Tuning a nanobody against a Sphingobium CBM-cenC domain protein

A loop tryptophan is the landmark of this site, offering a broad aromatic surface beside strands that carry a proline, a tyrosine and several alanines. It belongs to a CBM-cenC domain-containing protein from Sphingobium fuliginis, and the binder is a nanobody. Every structure and binding effect here comes from computation, with nothing measured at the bench.

Target sequence, possibly one domain of the protein: MISLPLVQKGEAQSTESYGYDGHGRLISKTVDGPQNSSTSYIFDKADNRTQVSVTTGQSIILNRSFEFPQVSDFQYQPDASSAQGISFVSGSGVARNGGAWGFPTPWQGSQVAFLQATSSGAGYFDVPITGLTVGATYRVAFATAQRPNYAANAVTVSVAGQVLWNGIPASATQFTPYATNSFVANAATMTLRFSASPSSVDSASAIDAVSVQKL

Starting nanobody: QVQLVESGGGSVQAGGSLRLSCAASGQTSLIFAVGWFRQAPGKEREGVAALYIVFGKTYYADSVKGRFTVSLDNAKNTVYLQMNSLKPEDTALYYCAAVLSGLANPLRPEEYDYWGQGTQVTVSA

Here is the predicted structure of the unmutated complex.
Amino acid sequence: MISLPLVQKGEAQSTESYGYDGHGRLISKTVDGPQNSSTSYIFDKADNRTQVSVTTGQSIILNRSFEFPQVSDFQYQPDASSAQGISFVSGSGVARNGGAWGFPTPWQGSQVAFLQATSSGAGYFDVPITGLTVGATYRVAFATAQRPNYAANAVTVSVAGQVLWNGIPASATQFTPYATNSFVANAATMTLRFSASPSSVDSASAIDAVSVQKL
Amino acid sequence: QVQLVESGGGSVQAGGSLRLSCAASGQTSLIFAVGWFRQAPGKEREGVAALYIVFGKTYYADSVKGRFTVSLDNAKNTVYLQMNSLKPEDTALYYCAAVLSGLANPLRPEEYDYWGQGTQVTVSA
Repeated sequence: MISLPLVQKGEAQSTESYGYDGHGRLISKTVDGPQNSSTSYIFDKADNRTQVSVTTGQSIILNRSFEFPQVSDFQYQPDASSAQGISFVSGSGVARNGGAWGFPTPWQGSQVAFLQATSSGAGYFDVPITGLTVGATYRVAFATAQRPNYAANAVTVSVAGQVLWNGIPASATQFTPYATNSFVANAATMTLRFSASPSSVDSASAIDAVSVQKL
Repeated sequence: QVQLVESGGGSVQAGGSLRLSCAASGQTSLIFAVGWFRQAPGKEREGVAALYIVFGKTYYADSVKGRFTVSLDNAKNTVYLQMNSLKPEDTALYYCAAVLSGLANPLRPEEYDYWGQGTQVTVSA
């Protein structure tokens, strides 16, 4: 499967992925962006397309790999409109692979979010979760890394004020993936927060590849 | 609670192939990662291959890279280890293991909470 990112200037961008069977017939198309969709195709023995199935709204989080906005190096507090609804506050923002922050290779894509604390305060960012089924149980998965050569900063992950995970990323040389404690949705839209811990020492951690899994 | 049962072990001549199965039951939707481990007599248990189910990402020990492949059948809640080009050095008791939270090293046995009983693989010269 080959994915060609459709990176354009502006706020709404999507990535299309295509899957093929052993005969080269298109059997799936997935669009990951502002409105996610997945299309499946089934064929009979004469190669006629007999079924097309479309599933929409499967993604509950936009910009989950922090590819928006595209930055030349890093940017503190990009506007929520440019970050597809993610609200960055204080010492938080996006950083590119290979830039001045020196984070390890991203888990996914070419950019990561960062959380920094200094004597001036601790950053956090809020990610809208949409499309939740009230009463259903979910958990969050994400990857995280320490900033090399700086003090480590503990990350707190919470939904609607409920702390689901707290820890120091395990490594400054690679992203390490984690799953949080679960939560029960009490609304169709809830806020997922990633927070740095307060610290007077310049310290930072990176976040990438955020997803919400229905259990 | 997650329960794991391995199967598919047996005896094969060098150069042969085997496919091991790790069938999961219980709260399987909670599984974050599955690892395959092996222990030869007189040696410590070592990581062979792992799959982060949530991310679809695989890892392999250098000694098996290119010969072993881990895969998932979601419909059967089963993780497979396809072992090709087997060598006598691959002889061991093979285990699958699972963890419900994150892990730093997917090939490190201490990171895993749930274990199967093991299935024997014997490779003759």

Numbering runs sequentially along each chain, with no antibody scheme applied. In the starting model, the binder's CDR2 lies against that tryptophan, Trp107, and against target Pro177. CDR1 reaches from target Pro177 to Leu215, and both CDR1 and CDR3 make backbone hydrogen bonds to target Arg139. Each round tries a substitution on the best design so far, called the working design.

Round 1 tries V54L in CDR2, where the valine only grazes target Arg139, Ala141, Ser211 and Gln213. The variant underperforms the starting design in silico by a wide margin and is dropped. No reliable pose is predicted for it. Leucine reaches farther than valine, so this lightly touching position may have little spare room.

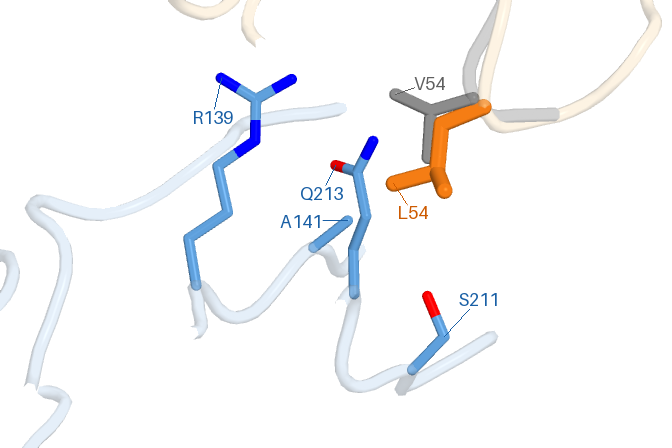
V54L laid onto the earlier pose, with the old side chain in gray, the new one in orange, and target Arg139, Ala141, Ser211 and Gln213 in blue. Dashes in these pictures mark polar contacts in a single prediction; the discussion ignores those that don't recur across predictions.

Round 2 makes F55Y in CDR2. The phenylalanine rests against target Trp107, Ala141, Phe142, Pro177 and Ala209. Tyrosine outperforms it in silico and enters the working design. The pose shifts, and the ring stays against Trp107, Pro177 and Ala209 while the side chain hydrogen bonds to the backbone of Phe142 and Ala209. The added hydroxyl probably satisfies main-chain polar groups that a bare ring can only cover.

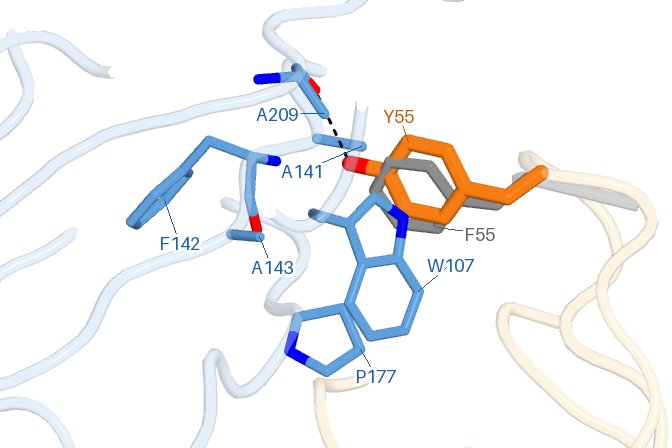
F55Y in the new pose, among target Trp107, Ala141, Phe142, Ala143, Pro177 and Ala209.

Round 3 moves to CDR3 with G102S, at a glycine that brushes target Pro177, Tyr178 and Ala179. In silico, the serine version outperforms the working design, so it is carried forward. The pose shifts and Ser102 settles against target Tyr178. Binder Ser101 gains a backbone-to-backbone hydrogen bond with target Ala179, and framework Thr69 meets target Asp21. Serine is less flexible than glycine and may steady the loop along the target strand.

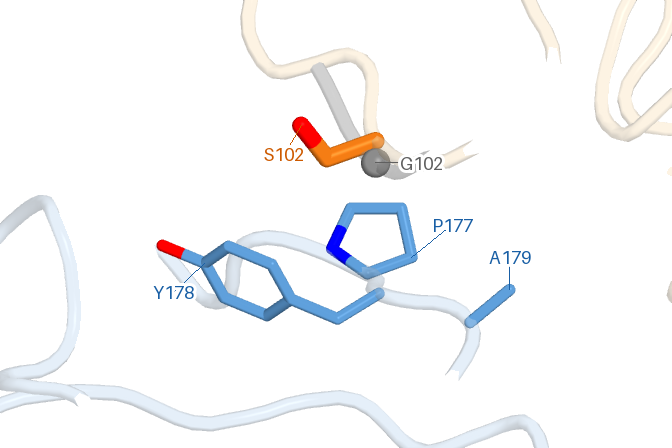
G102S beside target Pro177, Tyr178 and Ala179.

Round 4 tests A104Q, at a CDR3 alanine whose backbone hydrogen bonds to target Gln174. The two designs come out about level in silico, and alanine stays. Glutamine keeps that bond and reaches target Ala170, while binder Ser102 gains a hydrogen bond to the backbone of target Pro177. The cost of ordering a long, flexible side chain may offset these additions.

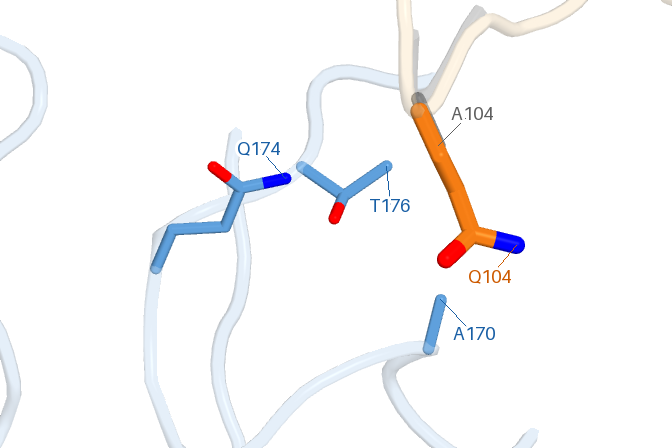
A104Q in the new pose, near target Ala170, Gln174 and Thr176.

Round 5 applies Y55F. In the working design, this tyrosine contacts target Trp107 and Ala209 and bonds to the backbone of Phe142 and Ala209. The reversion underperforms in silico, so tyrosine remains. Phenylalanine touches target Trp107, Ala141, Phe142, Pro177 and Ala209 but cannot make the hydrogen bonds, and binder Ser29 loses contact with target Leu215. As in round 2, the hydroxyl seems worth more than the broader nonpolar contact.

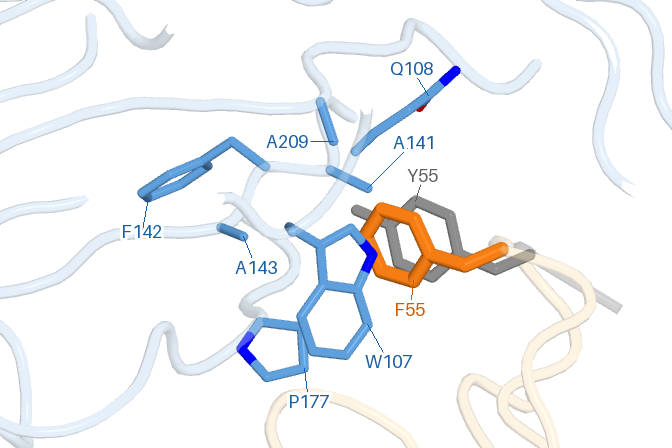
Y55F with surrounding target residues, including Trp107, Phe142, Pro177 and Ala209.

Round 6 introduces Y52M in CDR2, where the tyrosine lies against target Trp107 and Pro177. Methionine underperforms severely in silico and is not kept. The complex cannot be modelled with confidence. Aromatic rings pair well with both tryptophan and proline, and a flexible thioether chain is probably a poor replacement for that flat face.

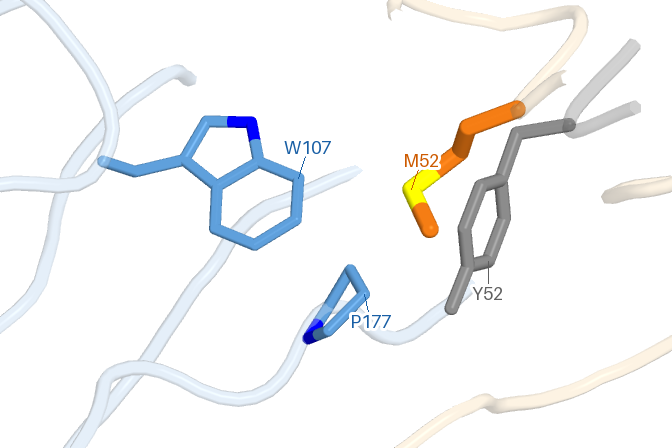
Y52M next to target Trp107 and Pro177.

Round 7 tries L103T, at a CDR3 leucine in marginal contact with target Thr176 and Pro177. Performance in silico is essentially unchanged, and the working design keeps leucine. Threonine skims the same residues, and binder Ser102 picks up a hydrogen bond to the backbone of target Pro177. Neither side chain appears to contribute much directly.

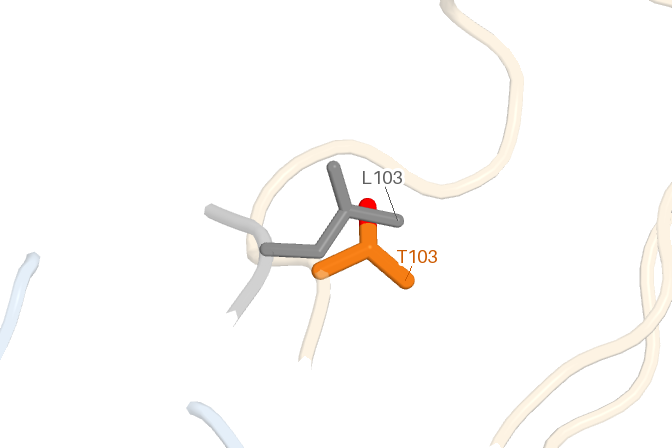
L103T, with no target residue near enough to be drawn.

Round 8 turns to CDR1 with L30G. The leucine sits against target Leu215, and its backbone bonds to target Arg139. With glycine the design underperforms in silico, so leucine is retained. The Arg139 bond survives and binder Tyr59 gains contact with target Trp107, but the leucine-to-leucine contact goes, as does the bond between binder Ser101 and target Ala179. Lost hydrophobic packing and a looser loop are plausible causes.

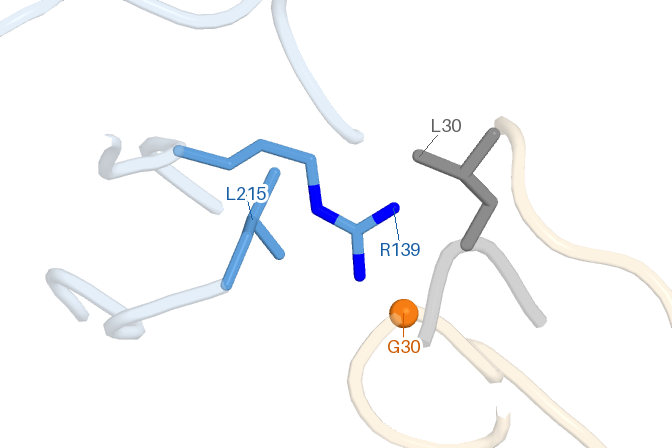
L30G alongside target Arg139 and Leu215.

Round 9 makes L103A, again at the leucine that skims target Thr176 and Pro177. This variant outperforms the working design in silico and replaces it. Alanine has no consistent contact with the target. However, binder Tyr55 now rests on target Pro177 and binder Ser102 bonds to that proline's backbone, while binder Ala104 loses its bond to target Gln174. A smaller side chain may let the neighbors seat better. The Ser102 bond alone cannot explain the gain, since it also appears with threonine.

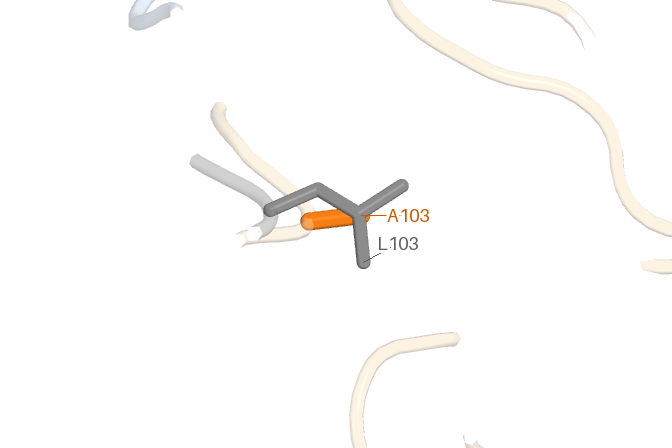
L103A, shown without target residues because none lies close enough.

Round 10 tests F32Y in CDR1, where the ring covers target Pro177, Tyr178 and Ala179. In silico it underperforms heavily, and phenylalanine stays. No trustworthy pose emerges. The hydroxyl may lack room or a polar partner here, which would explain why the same chemical change fares so differently at binder position 55.

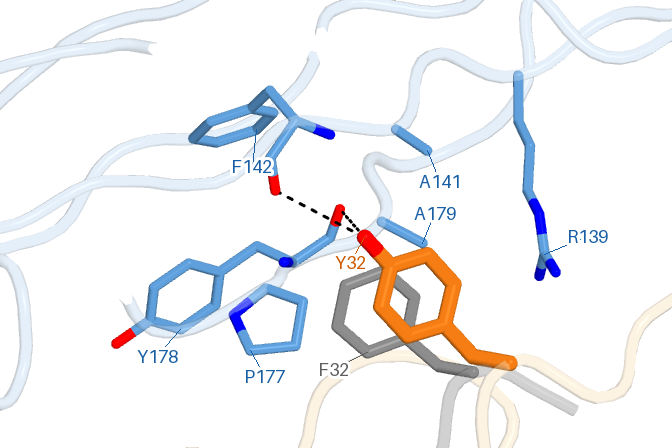
F32Y among target Arg139, Ala141, Phe142, Pro177, Tyr178 and Ala179.

Round 11 brings S102W to the serine that bonds to the backbone of target Pro177 and leans on target Tyr178. Tryptophan greatly underperforms serine in silico and is discarded. The prediction settles on no dependable pose. An indole is probably too bulky for a spot so close to the target strand, and it would remove the serine's hydroxyl as well.

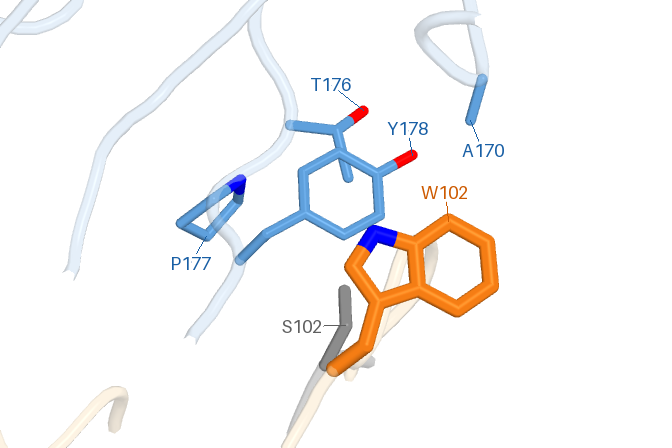
S102W laid onto the earlier pose, near target Ala170, Thr176, Pro177 and Tyr178.

Round 12 tries Y52W, at the tyrosine lying on target Trp107 and Pro177. The result underperforms by a large margin in silico, leaving tyrosine in place. Tryptophan touches the same residues, and binder Ser29 loses target Leu215, which hardly explains so large a drop. Taken with the methionine result, this suggests that the position depends on the size and shape of tyrosine, beyond being hydrophobic or aromatic.

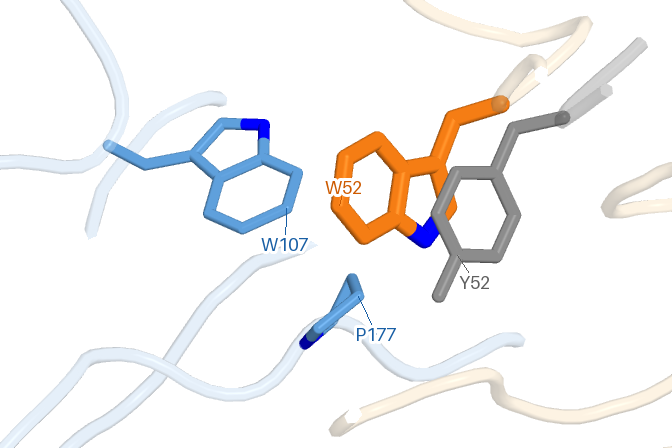
Y52W beside target Trp107 and Pro177.

Round 13 applies S102G, at the serine engaging target Pro177 and Tyr178. Glycine underperforms in silico, and serine is kept. The hydrogen bond and the Tyr178 contact vanish, leaving only a faint touch on Pro177. With both glycine and tryptophan behind serine, the position appears to suit a small side chain that can donate a hydrogen bond.

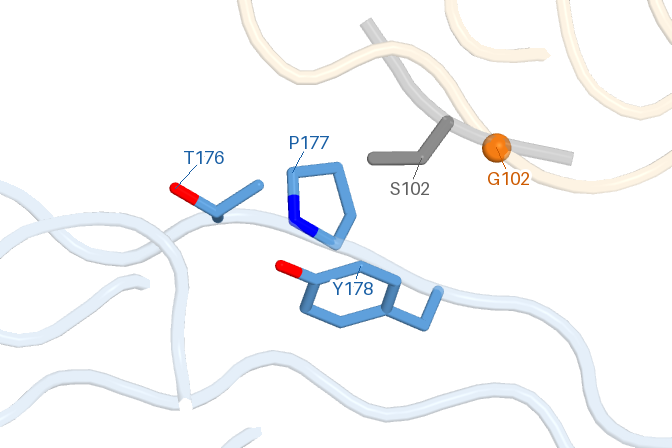
S102G with target Thr176, Pro177 and Tyr178.

Round 14 makes L100F in CDR3, where the leucine's backbone bonds to target Arg139. The variant roughly matches the working design in silico and is not adopted. Phenylalanine makes the same bond and adds no contact, as one might expect where the interaction runs through the main chain.

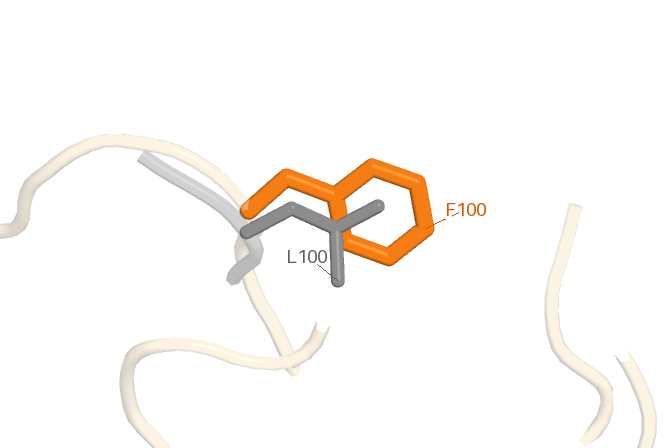
L100F, with no target residue within drawing range.

Round 15 tests Y59R, at a CDR2 tyrosine on the fringe of target Trp107. There is little to choose between them in silico, so tyrosine stays. Arginine also only grazes Trp107, and binder Ser29 loses contact with target Leu215. Arginine can stack on tryptophan, but here it is probably too peripheral to benefit.

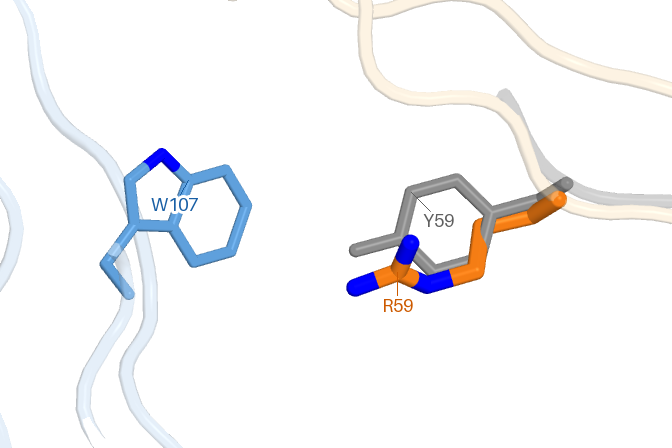
Y59R near target Trp107.

The best design overall is the one from round 9, which carries F55Y, G102S and L103A. It far outperforms the starting nanobody in silico, and its interface is predicted with confidence.

Final nanobody: QVQLVESGGGSVQAGGSLRLSCAASGQTSLIFAVGWFRQAPGKEREGVAALYIVYGKTYYADSVKGRFTVSLDNAKNTVYLQMNSLKPEDTALYYCAAVLSSAANPLRPEEYDYWGQGTQVTVSA

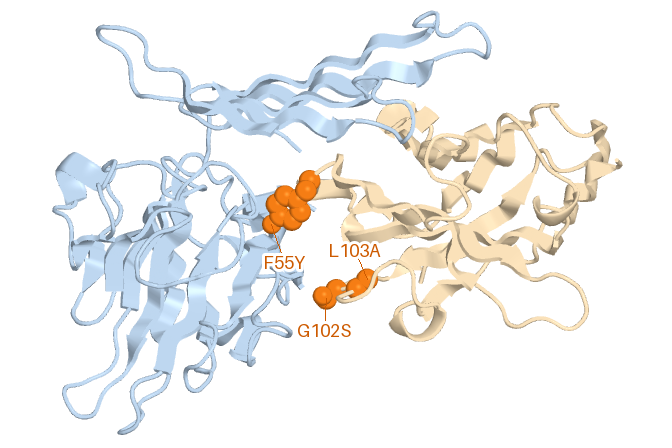
The final complex, with the target in pale blue, the binder in pale orange and the side chains that differ from the start as orange spheres.

For this target, the predictions favor closely fitted aromatic rings around its Trp107 and Pro177. On the binder, that means tyrosine at 52, tyrosine at 55 to reach the backbone of target Phe142 and Ala209, and phenylalanine at 32 over target Pro177 to Ala179. They also favor leucine at binder position 30 against target Leu215, and a compact valine at 54, which in the final model rests on target Ala141 and Gln213.

In CDR3, predicted binding is best with serine at 102 and a small alanine at 103, while the backbone at 100 and 101 bonds to target Arg139 and Ala179, respectively. The substitutions tried at binder positions 59, 100 and 104 make little difference. The predictions argue against extra bulk at 52, 54 or 102, a flexible chain at 52, glycine at 30 or 102, and either adding a hydroxyl at 32 or removing the one at 55.